# Nanobody substitutions against the nitrite reductase small subunit

The target is the nitrite reductase (NADH) small subunit from Mycobacteriaceae.

Target sequence: MTLLNDVKTWTTACRYDFLIPNRGVGVLLPDGAQAALFRLDDGTVHAVGNIDPFSGAAVMSRGIVGDRGGRATVQSPIKKQAFALDDGTCLDDPDHSLPVYETRITPDGEVQLAS

Starting nanobody, numbered sequentially along its chain: QVQLVESGGGLVQAGGSLRLSCAVSGRTSEVFSVGWFRQAPGKEREFVATIIWIDDSTLYADSVKGRFTISRDTAKNMVFLQMNSLKIEDTALYYCAVARYFTTSLYRSPSGYDYWGQGTQVTVSS

This is the structural model for those sequences.
């Protein structure tokens, strides 16, 4: 009998039109993890961990959205390091990364994160 | 269930223009985005453009940016692809497709789309 423990849990964070482009919001997931959720100018949404690994503070949702080499990034508001929104990689220090949460928008306009 | 019917394909000279239409019917409350894909013979189906139904945000493949424009008529549930400055490389069977969910990691992939039309042929001649 195959184990069925790979089921994703989708958590509704907010309505899509609540998100202001290039501004983040914090999301508390059911397992207690904090995510930082961003809507970009192109309409895509991205979710990464909210804990800045260099400061230990839950501040990435207040980070500065940017672009480096064609990749969308968020820069810590306290520390200078930038993280790619697509895979969480710290572009200034490859030994660090943020967790990345899969995102989707439902037909009725809700933004959801997988955990 | 959502049904999709493409129209507007045909033969056009390089440098010319063509407008594709996609009529969306059925359970249109399940539509979040409508995209266009194309498939040339012997190649994989590739992303062209998509429009997000809630706010009309548009996303394009790099190969068509500045030449193609996706748009829609909300009242008639129609989606359009205006194709300008056509190149021989644009020759393909063009499909419209509907996603019920817009998933950031999948919108450029056929696997992100739930319903497909049968396609309309675009042939660009020199």
């Amino acid at each position: 009998m195959t184990l069925l423990n790979d089921v994703k849990t989708w958590t509704t964070a907010c309505r899509y039109d609540f998100l202001i482009p290039n501004r983040g919001v914090g999301v508390l997931l059911p397992d207690g993890a904090q995510a930082a959720l961003f809507r970009l100018d192109d309409g895509t949404v991205h979710a990464v961990g909210n804990i800045d690994p260099f400061s230990g503070a839950a501040v990435m949702s207040r980070g500065i959205v940017g672009d480096r080499g064609g990749r969308a990034t968020v820069q810590s508001p306290i520390k200078k390091q930038a993280f790619a929104l697509d895979d969480g990689t710290c572009l200034d220090d490859p030994d660090h990364s943020l967790p990345v949460y899969e995102t989707r928008i439902t037909p009725d306009g809700e933004v959801q994160l997988a955990s | 269930q959502v049904q999709l019917v493409e129209s507007g394909g045909g033969l056009v000279q390089a440098g010319g223009s063509l407008r594709l239409s996609c009529a969306v019917s059925g359970r249109t409350s399940e539509v979040f985005s409508v995209g266009w894909f194309r498939q040339a013979p012997g190649k994989e189906r590739e992303f062209v453009a998509t429009i997000i139904w809630i706010d009309d945000s548009t996303l394009y493949a790099d190969s068509v940016k500045g030449r193609f424009t996706i748009s829609r008529d909300t009242a008639k549930n129609m989606v359009f692809l205006q194709m300008n400055s056509l190149k021989i490389e644009d020759t393909a069977l063009y499909y419209c497709a509907v996603a019920r969910y817009f998933t950031t990691s999948l919108y450029r992939s056929p696997s992100g789309y739930d319903y497909w039309g049968q396609g309309t042929q675009v042939t660009v001649s020199s």

All structures and changes in binding described here come from computation, not from measurement.

## 1. S105->D

Binder S105, in CDR3, only grazes target E102. Replacing it with aspartate is computed to be strongly unfavorable, and the starting design remains the baseline. No reliable bound structure emerges, so there are no new contacts to inspect. Repulsion between neighboring carboxylates is one possible cause, and a poor fit for anything larger than serine is another.

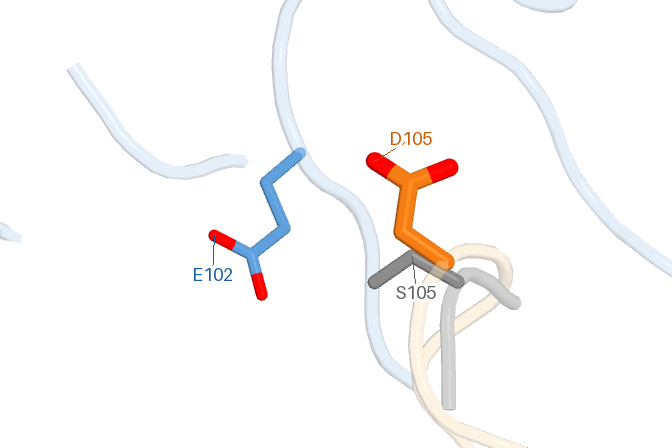
S105->D beside target E102, with the old side chain in gray, the new one in orange and the target in blue. Only one of the repeated predictions is pictured each time, with dashes for its possible hydrogen bonds; the text goes by what most predictions agree on, which may be fewer bonds.

## 2. I54->F + F102->Y

In CDR2, binder I54 rests against target Y16. In CDR3, binder F102 packs against target T44 and I105 and shares a backbone hydrogen bond with I105. The pair gives a large predicted loss and is dropped. The complex cannot be modelled with confidence. Both substitutions add bulk at existing contacts and may crowd them, but their effects cannot be separated here.

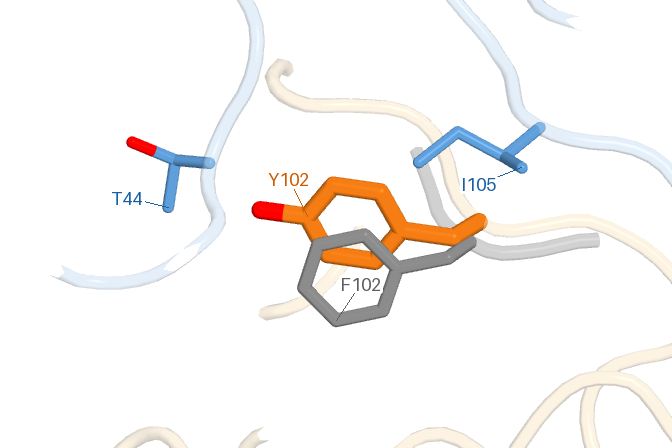
F102->Y with target T44 and I105.

## 3. Y101->D

The binder's CDR3 residue Y101 lies across target R104, T106 and P107. The aspartate candidate ranks far worse than the baseline. Its placement on the target is uncertain, despite the apparent charge match with R104. A short carboxylate is probably a poor replacement where the binder covers the target with a largely nonpolar surface.

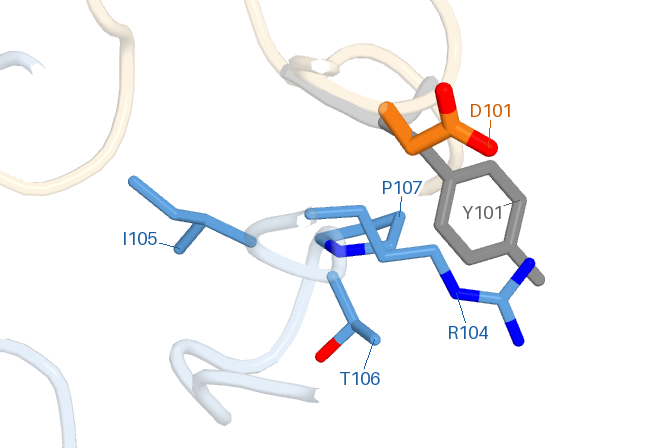
Y101->D with target R104, I105, T106 and P107.

## 4. F102->W + S105->R

Both positions are in the binder's CDR3, where F102 contacts target T44 and I105 and S105 sits just within reach of target E102. This candidate comes out far behind in the prediction and is set aside. It has no dependable binding geometry. Two enlarged side chains may keep the loop from seating, although either could account for most of the loss.

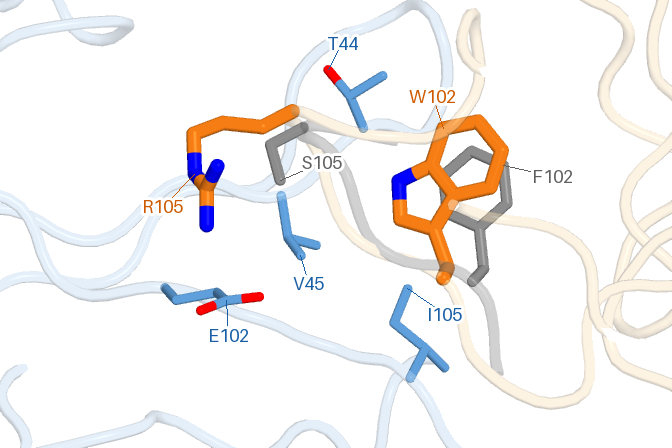
F102->W + S105->R with target T44, V45, E102 and I105.

## 5. I52->M

Binder I52, in CDR2, makes only marginal contact with target G43. Methionine brings a large predicted gain, and this candidate becomes the baseline.

M52 now packs against G43, while binder F32 loses its contact with target T106. Glycine has no side chain to offer, so a partner must reach all the way to its backbone. The longer, unbranched methionine probably spans a gap that isoleucine leaves open.

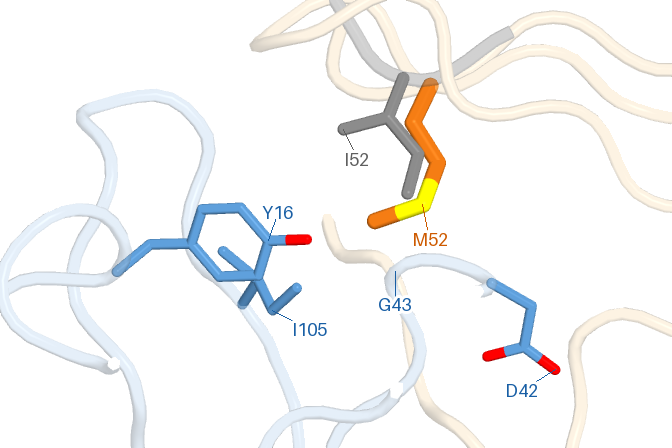
I52->M with target Y16, D42, G43 and I105.

## 6. E30->D

In CDR1, binder E30 brushes target P107. Shortening it to aspartate leaves the ranking essentially unchanged, so the baseline keeps glutamate. D30 has no persistent contact with the target. The charge is preserved and the original contact is faint, which suggests a peripheral position with little at stake.

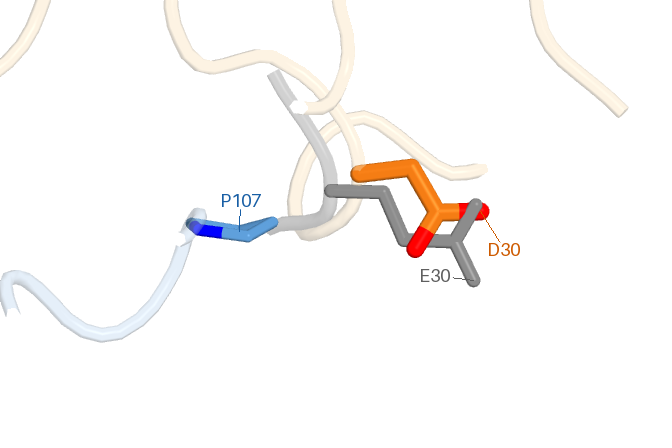
E30->D with target P107.

## 7. F102->L

The ring of binder F102 sits against target T44 and I105, both in strands. Leucine is expected to reduce affinity sharply and is not kept.

L102 retains the backbone hydrogen bond to I105 but no longer packs against either residue. New contacts from binder F32 to target T106 and from binder T104 to target H46 do not compensate. Hydrophobicity alone seems insufficient, and the site probably needs the reach and flat face of a phenyl ring.

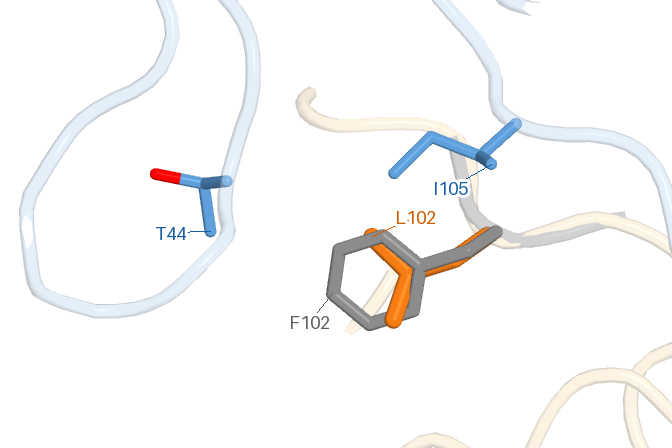
F102->L with target T44 and I105.

## 8. S105->L

In the current baseline, binder S105 forms a hydrogen bond with target E102. The leucine candidate ranks far worse, and serine stays.

Leucine's side chain cannot make that bond and only skims E102. Hydrogen bonds also disappear between binder D55 and target Y16, and between the backbones of binder T104 and target T103, although T104 gains contact with target T44. Together with the aspartate result, this suggests that a small, neutral hydroxyl side chain helps CDR3 sit closely against the target.

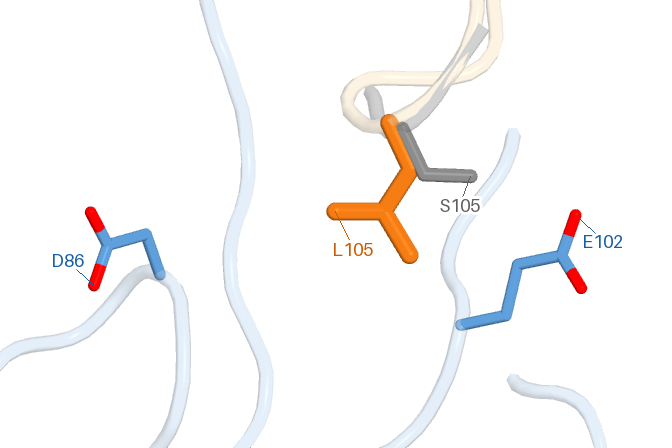
S105->L with target D86 and E102.

## 9. W53->L + S57->N

Within the binder's CDR2, W53 has no lasting target contact, and S57 lightly touches target D42 and G43. The pair is computed to be favorable, and both substitutions join M52 in the baseline.

N57 packs against D42 and G43, whereas L53 still makes no steady contact. The longer polar side chain of asparagine plausibly fits this stretch of the target better. Neither substitution is tested alone, however, and L53 could contribute indirectly through the shape of the loop.

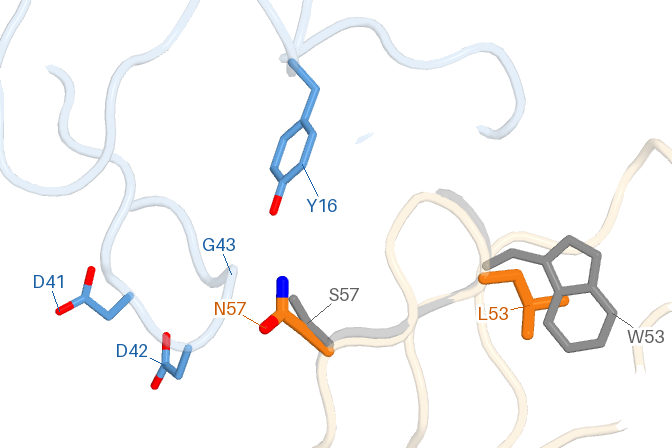
W53->L + S57->N with target Y16, D41, D42 and G43.

## 10. Y101->E

Binder Y101 still covers target R104, T106 and P107. With glutamate in its place, the candidate comes out behind in the prediction and is discarded.

E101 packs against R104 and forms a salt bridge with it, but gives up T106 and P107. The ion pair may not repay the cost of stripping water from a carboxylate. That would also fit the larger predicted loss with aspartate, which has less reach.

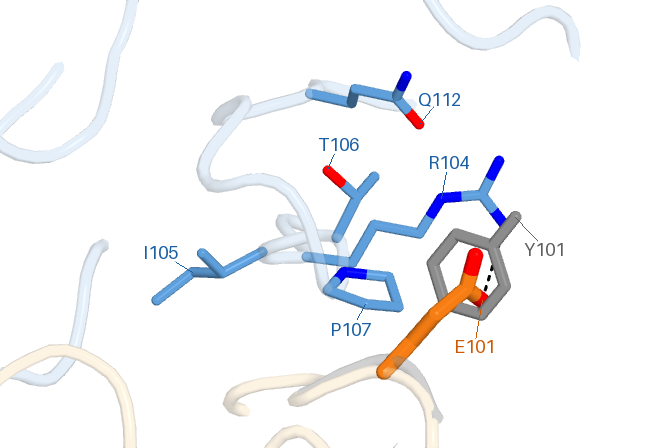
Y101->E with target R104, I105, T106, P107 and Q112.

## 11. F102->Y + Y107->Q

Binder F102 lies against target T44 and I105, and binder Y107, also in CDR3, makes glancing contact with T44. The combination is computed to be highly unfavorable, so the baseline stands. No trustworthy bound arrangement is found. Both candidates containing Y102 behave this way, which hints that its added hydroxyl is hard to accommodate, but each carries a second substitution that could be responsible.

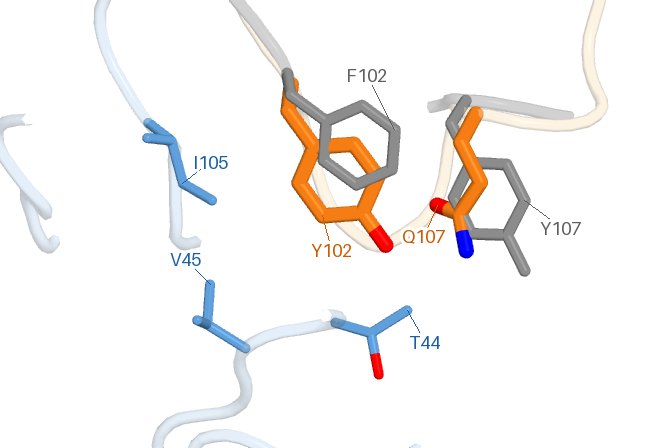
F102->Y + Y107->Q with target T44, V45 and I105.

## 12. Y101->I

This substitution replaces the ring of binder Y101, which contacts target R104, T106 and P107, with a branched aliphatic group. The prediction is about level with the baseline, and tyrosine is retained.

I101 packs against R104 alone, so the contacts with T106 and P107 appear dispensable. Glutamate loses those same contacts and ranks worse, which points to its charge as the likelier problem. Uncharged packing against the arginine may be what this position mainly supplies.

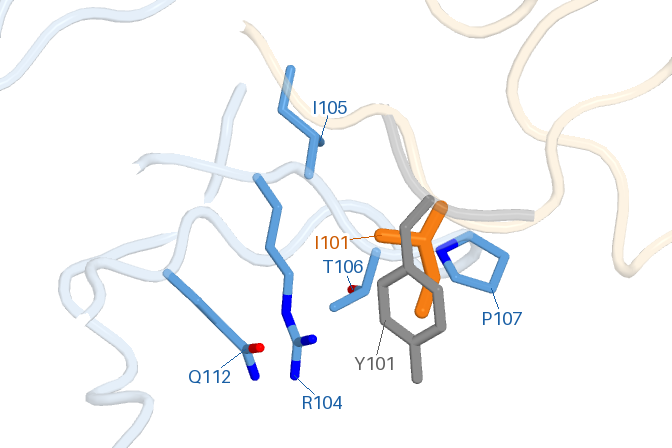
Y101->I with target R104, I105, T106, P107 and Q112.

## 13. F102->W

Binder F102, the partner of target T44 and I105, now becomes tryptophan with no accompanying substitution. The result is a predicted loss, and phenylalanine stays.

W102 preserves both packing contacts and the backbone hydrogen bond to I105. Farther along CDR3, binder T104 loses its backbone bond to target T103, and binder S105 loses its bond to target E102. The larger ring seems to fit only by displacing the neighboring part of the loop.

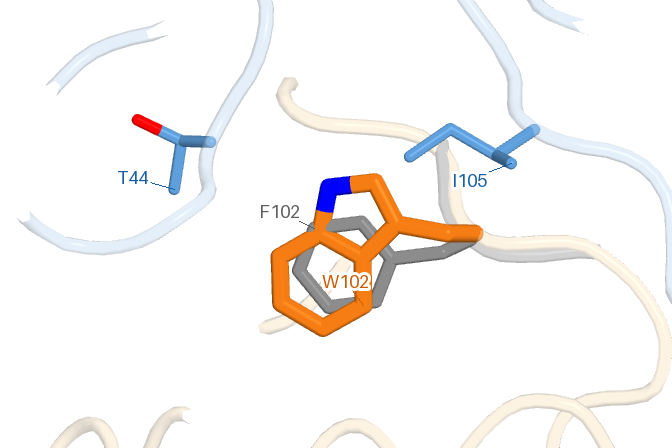
F102->W with target T44 and I105.

## 14. L59->R

Binder L59, in CDR2, leans on target D42 and T44. Arginine is expected to reduce affinity greatly and is not carried forward.

R59 keeps contact with D42 and forms a salt bridge to it, but leaves T44. Binder N57 also loses target G43, while binder T104 picks up T44. A salt bridge that competes with water is probably worth less here than compact packing by leucine.

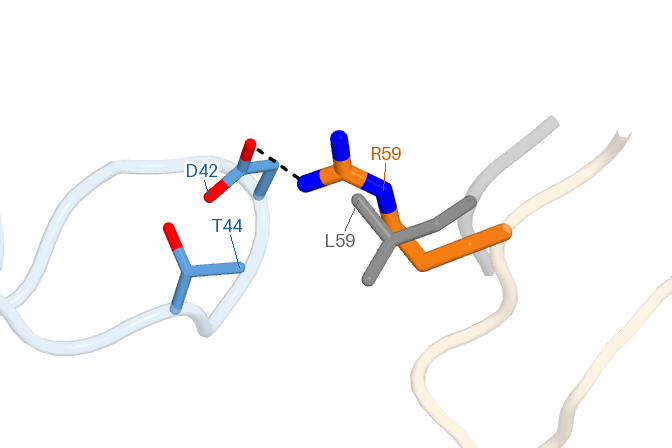
L59->R with target D42 and T44.

## 15. F32->A

In CDR1, binder F32 contacts target I105 and P107. Trimming it to alanine comes out ahead in the prediction and sets a new baseline.

A32 touches only P107, and other contacts rearrange. Binder I54 reaches target G109, binder T104 packs against target V45, and binder N57 trades its packing on target D42 for a hydrogen bond to that residue's backbone. Binder M52 leaves target G43, and binder D55 loses its hydrogen bond to target Y16. Removing the ring may let the other loops settle into a better overall fit.

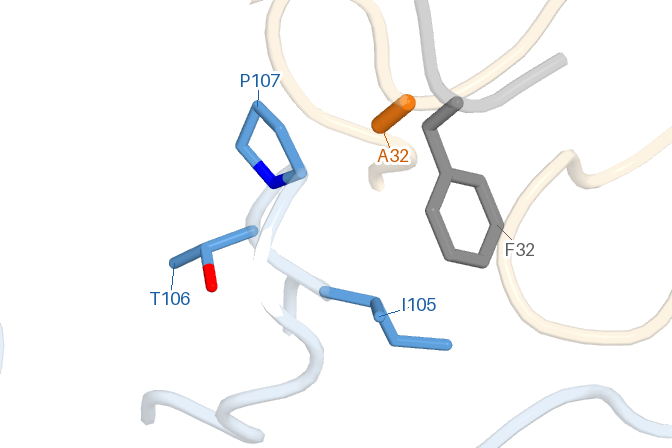
F32->A with target I105, T106 and P107.

## 16. F102->S + T103->G

Binder F102 packs against target T44 and I105, while its CDR3 neighbor T103 only grazes the target's own T103 and R104. The candidate ranks far worse, leaving the baseline unchanged.

S102 keeps only the backbone bond to I105. G103 forms a backbone hydrogen bond with target V45, but binder T104 loses its bond to that residue. Binder L59 and Y101 also lose target T44 and P107, respectively, while binder M52 and T104 gain target G43 and R104. Loss of the ring is a likely cause, given the leucine result, though glycine's flexibility may add to it.

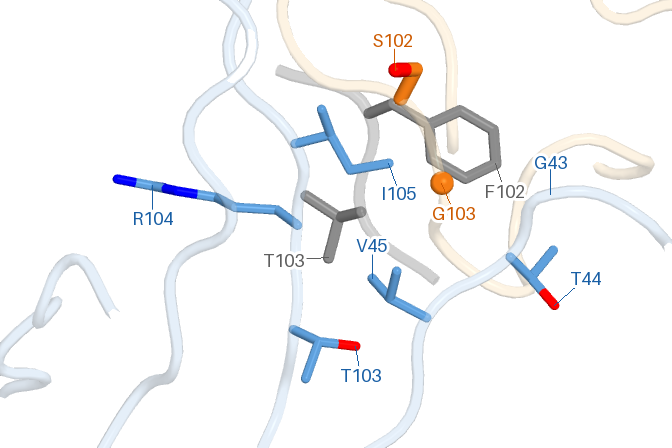
F102->S + T103->G with target G43, T44, V45, T103, R104 and I105.

## Final design and what the target favors

The best design is candidate 15, which carries F32->A + I52->M + W53->L + S57->N. It ranks far better than the starting nanobody, and its interface is predicted with confidence.

Final sequence: QVQLVESGGGLVQAGGSLRLSCAVSGRTSEVASVGWFRQAPGKEREFVATIMLIDDNTLYADSVKGRFTISRDTAKNMVFLQMNSLKIEDTALYYCAVARYFTTSLYRSPSGYDYWGQGTQVTVSS

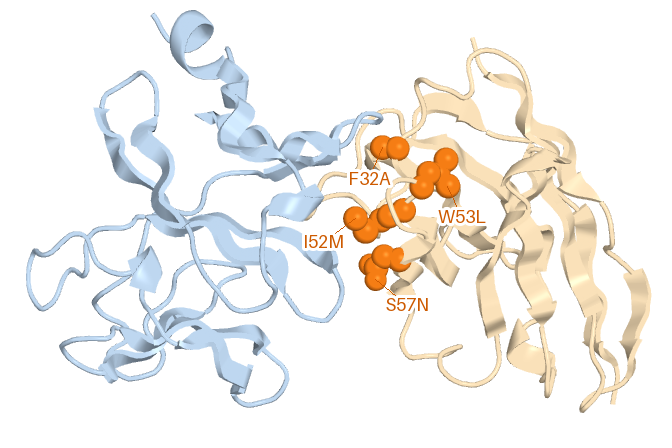
The final complex, with the target in pale blue, the binder in pale orange and the side chains that differ from the start as orange spheres.

The predictions favor a CDR3 that lies closely along the target's strands. Binder position 102 does best with phenylalanine against target T44 and I105: leucine loses the packing, and tryptophan appears to disturb nearby hydrogen bonds. Binder T104, never varied, hydrogen-bonds to target V45 and T103 and packs against V45 and H46. Serine is preferred at binder position 105, while position 101 accepts either tyrosine or isoleucine against target R104.

In CDR2, the predictions favor methionine at 52, which ends up against target Y16 alongside binder I54, and leucine at 59 against target D42 and T44. Binder L53 and N57 are favored as a pair, with the asparagine bonding to the backbone of D42. Binder D55, also never varied, supplies a salt bridge to target R39. In CDR1, a small alanine at 32 is preferred to phenylalanine beside target P107.

The predictions argue against resizing binder F102, adding bulk or charge at binder S105, and trading nonpolar packing for an apparent charge match. The new salt bridges to target R104 and D42 both form in the models, yet both come with lower predicted affinity.